Q: What is the target, and where does the binder sit on it?

A: It is an ABM domain-containing protein, possibly just one domain of it. The binder, an antibody Fv, sits on a largely helical surface bordered by loops. Every structure and binding effect discussed here is computed, not measured.

Q: The target sequence is: MTISVIANIKAKSDQKETLEALLKSVIEPTLQEEGCLKYELYISENDSSRYFFLEEWRSREDLNIHLASDYIQSLFGNIQSLIESSDIVEIKKI

The starting design is: VH: QVQLQQPGAELVKPGASVKLSCKASGYTSKYTGIHWVKQRPGRGLEWIGRIDLDNGGTAYNEKFKSKATLTVDKPSSTAYMALSSLTSADSAVYYCARLLVLGSTLTFYWGQGTTLTVSS VL: QAVVTQESALTTSPGETVTLTCRSSTGAVTDNNVANWVQEKPDHLFTGLIGGMNKRAPGVPARFSGSLIGDKAALTITGGQTEDEAIYFCALFYDFFWVFGGGTKLTVL

How do they meet?

A: Numbering is sequential along each chain. H: and L: mark the binder's heavy and light chains, and target residues have no prefix. In the starting model, CDR-H3 lies against E33, E34, I65, A68 and S69. The other heavy-chain loops hydrogen-bond to D70 and S74, while the light chain meets N64, A68 and Q73.

Q: Does L:N54S compromise binding relative to the starting design?

A: No, it is a predicted improvement. In CDR-L2, the asparagine only grazes E61, whereas serine hydrogen-bonds to it. The short hydroxyl side chain seems better placed to meet this acidic residue. This mutant becomes the current lead.

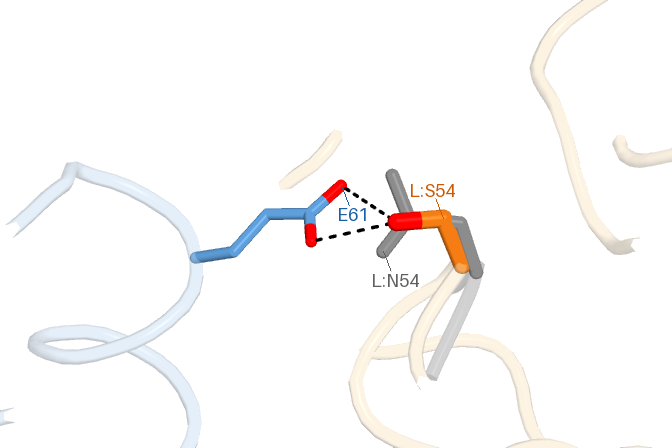
L:N54S beside E61, with the old side chain gray, the new one orange and target residues blue. Here and below, any dashes link polar atoms that lie close in one sampled model; only those that persist from model to model count as bonds in the text.

Q: Can L:S54F be regarded as beneficial for engaging the target?

A: No, it is predicted to be detrimental. Phenylalanine packs against E61 and hydrogen-bonds to it through the backbone, but the serine hydroxyl is gone. A nonpolar ring is probably a poorer partner for a carboxylate, even though H:L99 gains a backbone hydrogen bond to D70 and L:D31 is no longer near the like charge of E61. Serine stays.

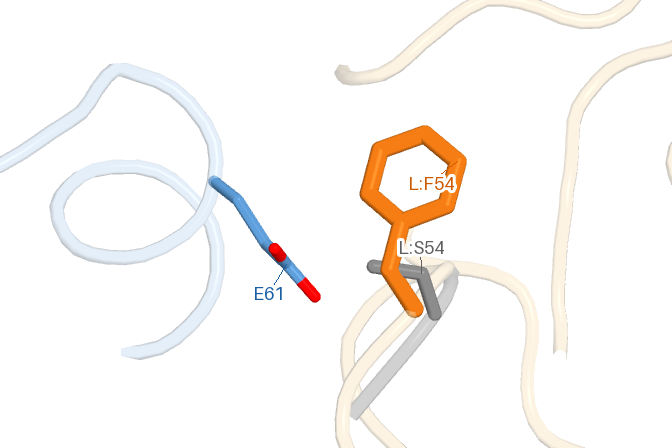
L:S54F beside target E61.

Q: Hypothetically, would H:S104K make binding worse or better?

A: Worse, the model suggests. This CDR-H3 serine rests against E34, and lysine does the same without forming a salt bridge. The contacts don't explain the loss, but a positive charge near an acid is no guarantee of pairing.

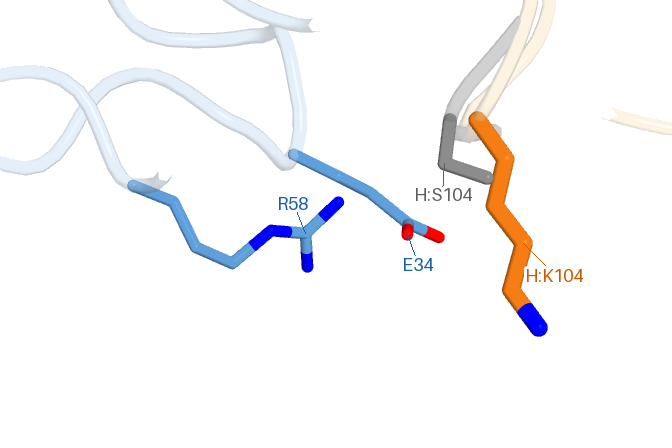
H:S104K with target E34 and R58.

Q: What is H:L106Q likely to do to binding?

A: Likely diminish it. The CDR-H3 leucine lies across I65, A68 and S69. Glutamine keeps only I65, adding a hydrogen bond to its backbone. That bond apparently cannot make up for the lost coverage of a mostly nonpolar patch.

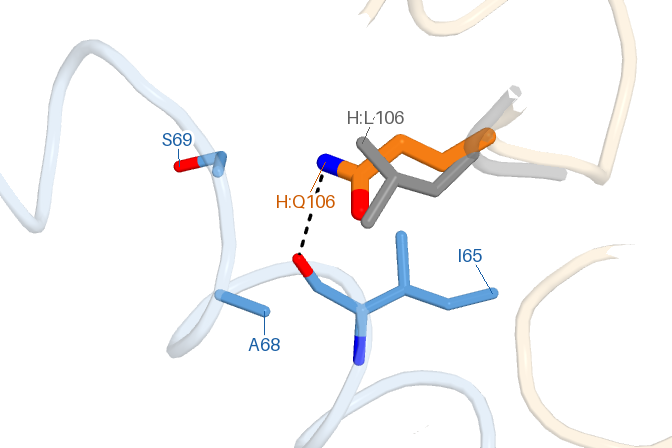
H:L106Q with target I65, A68 and S69.

Q: Verdict on L:N32R?

A: Neutral, by prediction. The CDR-L1 asparagine hydrogen-bonds to N64, which arginine merely brushes. Meanwhile L:K55 gains packing against I65, so the changes may cancel, or the bond may count for little. The current lead keeps its asparagine.

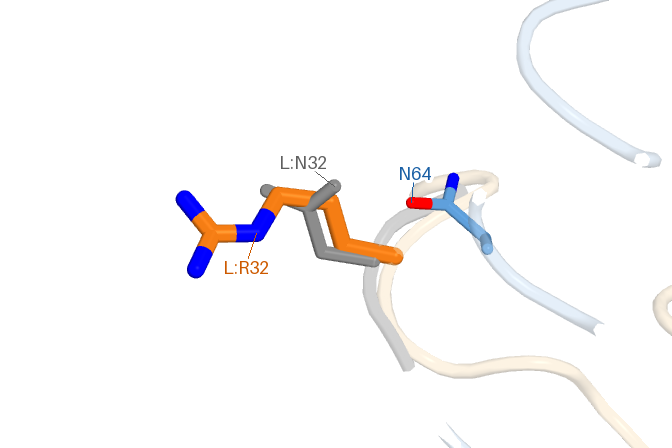
L:N32R beside target N64.

Q: Describe how the H:Y31F mutant binds compared with the current lead.

A: It is expected to bind about as well. In the current lead, this CDR-H1 tyrosine hydrogen-bonds to S25 and packs against S25 and Y71. Phenylalanine lacks the hydroxyl and has no persistent contact with the target, which suggests these interactions contribute little. The substitution is not carried forward.

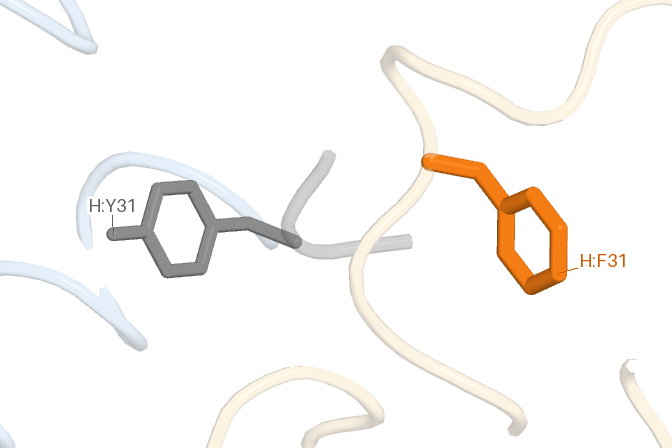
H:Y31F, with the old binder laid onto the new pose and no target residue close enough to draw.

Q: Does H:G57F compromise binding relative to the current lead?

A: No, the prediction improves. This CDR-H2 glycine makes no lasting contact, while phenylalanine reaches S74 and G77. A glycine in a target helix leaves an exposed, shallow surface, and a flat ring plausibly covers it well. The current lead now carries L:N54S+H:G57F.

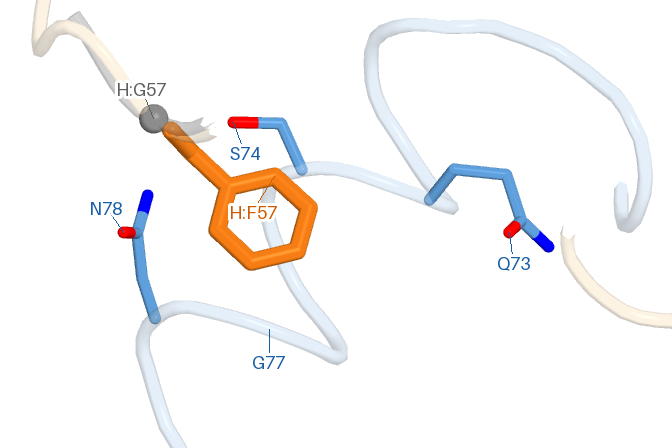
H:G57F with target Q73, S74, G77 and N78.

Q: Can H:V101I be regarded as beneficial?

A: Yes, it is computed to be beneficial. Both residues pack against E33 and I65 from CDR-H3. Isoleucine keeps valine's branched shape and adds one carbon, which may fill the space more snugly. L:D31 also gains packing against R60. The substitution joins the current lead.

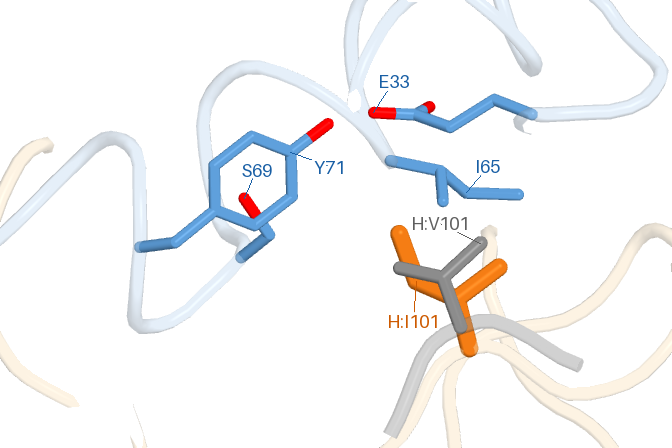
H:V101I with target E33, I65, S69 and Y71.

Q: Hypothetically, would H:L99F make this binder worse or better?

A: Much worse, according to the prediction. At the base of CDR-H3, leucine and phenylalanine alike make only glancing contact with A68 and D70, and H:N55 gains a hydrogen bond to S74. These contacts don't account for the drop. The ring may disturb the packing that supports the loop.

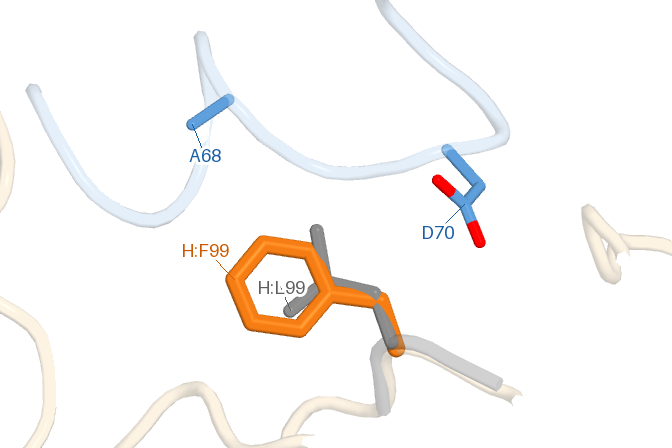
H:L99F with target A68 and D70.

Q: What is L:G52R likely to do to binding?

A: Likely diminish it greatly. The CDR-L2 glycine just skims E61 and I65. Arginine packs against both and forms salt bridges with E61 and D62, but also comes near the positive R58. The mutant loses the hydrogen bond from L:S54 to E61, along with the packing of L:V34 on A68 and L:D31 on R60. The bulky side chain seems to gain its salt bridges by displacing its neighbours.

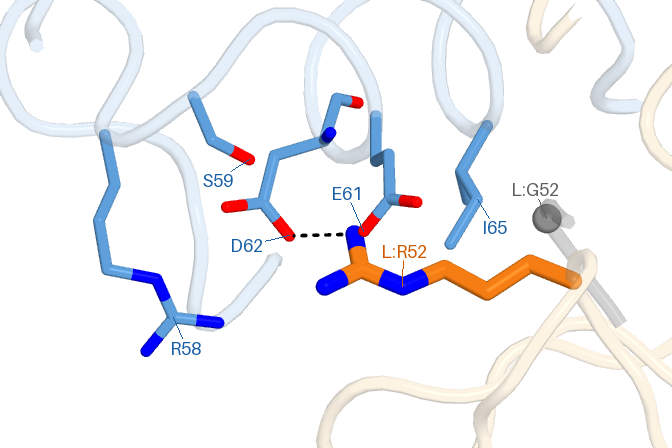
L:G52R with target R58, S59, E61, D62 and I65.

Q: Verdict on H:T105S?

A: Neutral in the model. This CDR-H3 threonine has only a faint contact with I65, and serine has no steady one. L:K55 also stops packing against E61. Neither that contact nor the threonine methyl appears important, and the current lead is unchanged.

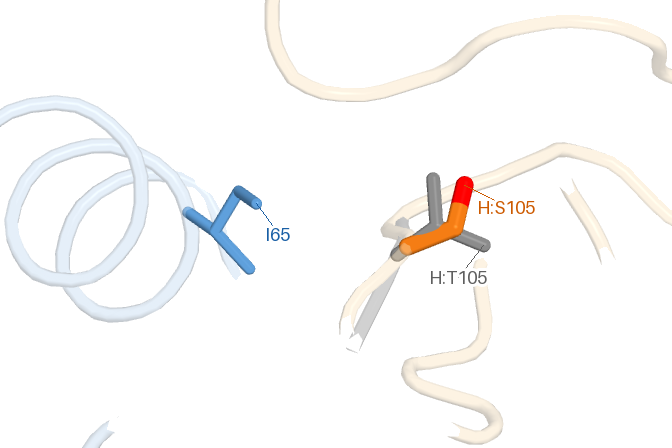
H:T105S beside target I65.

Q: Describe how the H:L99S mutant binds compared with the current lead.

A: It is predicted to bind more weakly. Serine replaces leucine's light touch on A68 and D70 with a hydrogen bond to D70, and L:V34 gains packing against I65, so the contacts alone would suggest a gain. Since both a larger and a smaller residue fare worse, leucine may be the size that best supports the loop.

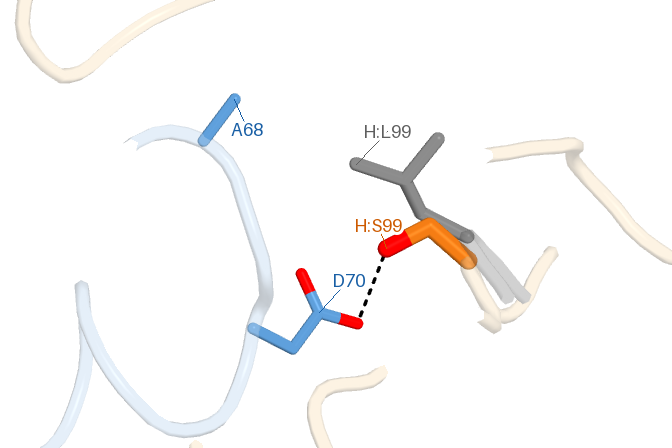
H:L99S with target A68 and D70.

Q: Does L:F93L compromise binding relative to the current lead?

A: Yes, it is expected to. The CDR-L3 phenylalanine spans A68 and Q73, while leucine reaches only A68, and L:N32 loses its hydrogen bond to N64. L:F96 picks up Q73 and H:N55 bonds to S74, but these gains seem not to replace the broad ring.

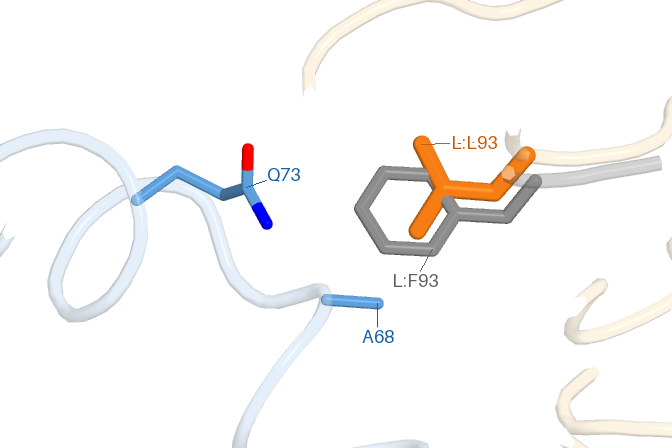
L:F93L with target A68 and Q73.

Q: Can H:S104T be regarded as beneficial?

A: No, it is predicted to be strongly detrimental. In the current lead, the serine sits lightly against E34, R58, D62 and I65. Threonine packs on E34 alone, and L:K55 gains a salt bridge with E61. That hardly explains so large a loss. With lysine also unfavorable, this spot may need a small, unbranched residue to preserve the loop's shape.

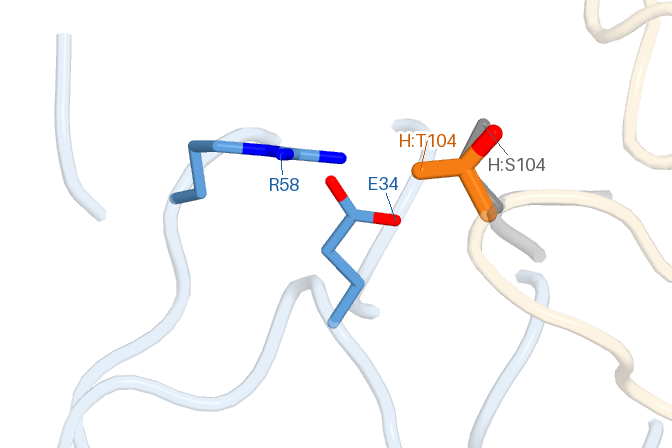
H:S104T with target E34 and R58.

Q: Hypothetically, would H:L106Y make binding worse or better?

A: Far worse, as modelled. Leucine covers I65 and A68, but tyrosine retains only I65. Other contacts shift too: H:Y31 trades its hydrogen bond to S25 for packing on P29, H:G103 makes a backbone hydrogen bond with E34, and L:K55 pairs with E61. Like glutamine, tyrosine gives up A68, suggesting that this patch suits leucine's compact, nonpolar shape.

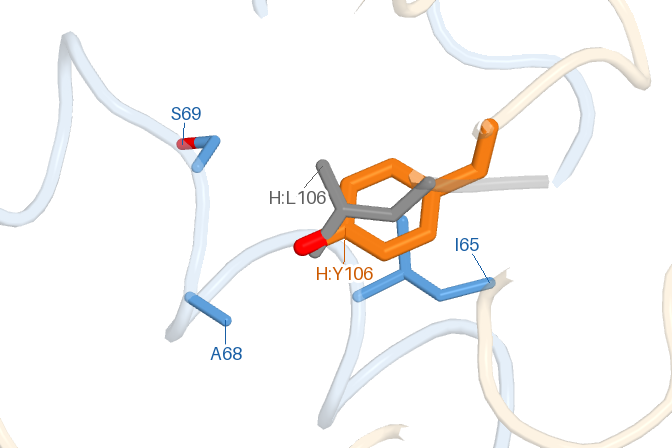
H:L106Y with target I65, A68 and S69.

Q: Which design comes out best overall?

A: The one carrying L:N54S+H:G57F+H:V101I. Its predicted binding is far better than that of the starting design, and its interface is modelled with confidence.

Its sequence is: VH: QVQLQQPGAELVKPGASVKLSCKASGYTSKYTGIHWVKQRPGRGLEWIGRIDLDNGFTAYNEKFKSKATLTVDKPSSTAYMALSSLTSADSAVYYCARLLILGSTLTFYWGQGTTLTVSS VL: QAVVTQESALTTSPGETVTLTCRSSTGAVTDNNVANWVQEKPDHLFTGLIGGMSKRAPGVPARFSGSLIGDKAALTITGGQTEDEAIYFCALFYDFFWVFGGGTKLTVL

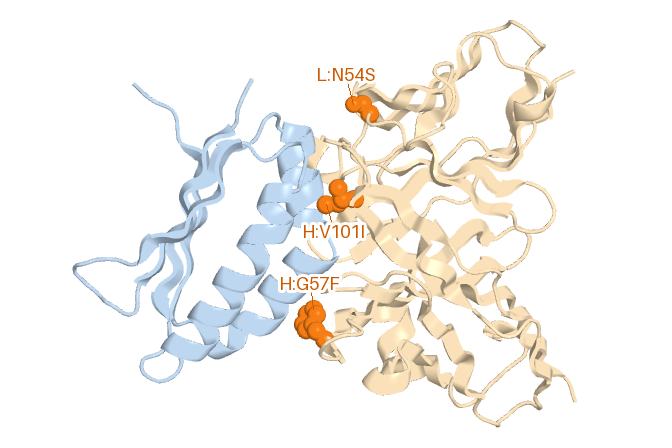
The final complex, with the target pale blue, the binder pale orange and side chains that differ from the start as orange spheres.

Q: What does this target want from a binder?

A: The predictions favor well-fitted nonpolar side chains along the helical face: leucine at H:106 over I65 and A68, isoleucine at H:101 against E33 and I65, and phenylalanines at L:93 over A68 and Q73 and at H:57 over S74 and G77. At E61, they favor a small hydrogen-bond donor, serine at L:54.

Polar contacts surround this packing in the final model. H:H35 and H:R50 hold D70, H:R50 and H:D52 bond to S74, L:K55 pairs with D62, and the backbones of L:D31 and L:D95 meet N64 and Q73. None of these positions is varied here, so their individual worth is unknown. H:31, H:105 and L:32 tolerate the one substitution tried at each.

The predictions also favor keeping leucine at H:99, serine at H:104 and glycine at L:52, although all three touch the target only lightly. They argue against adding bulk at those positions, shrinking H:99, or giving up established packing for a new hydrogen bond or salt bridge.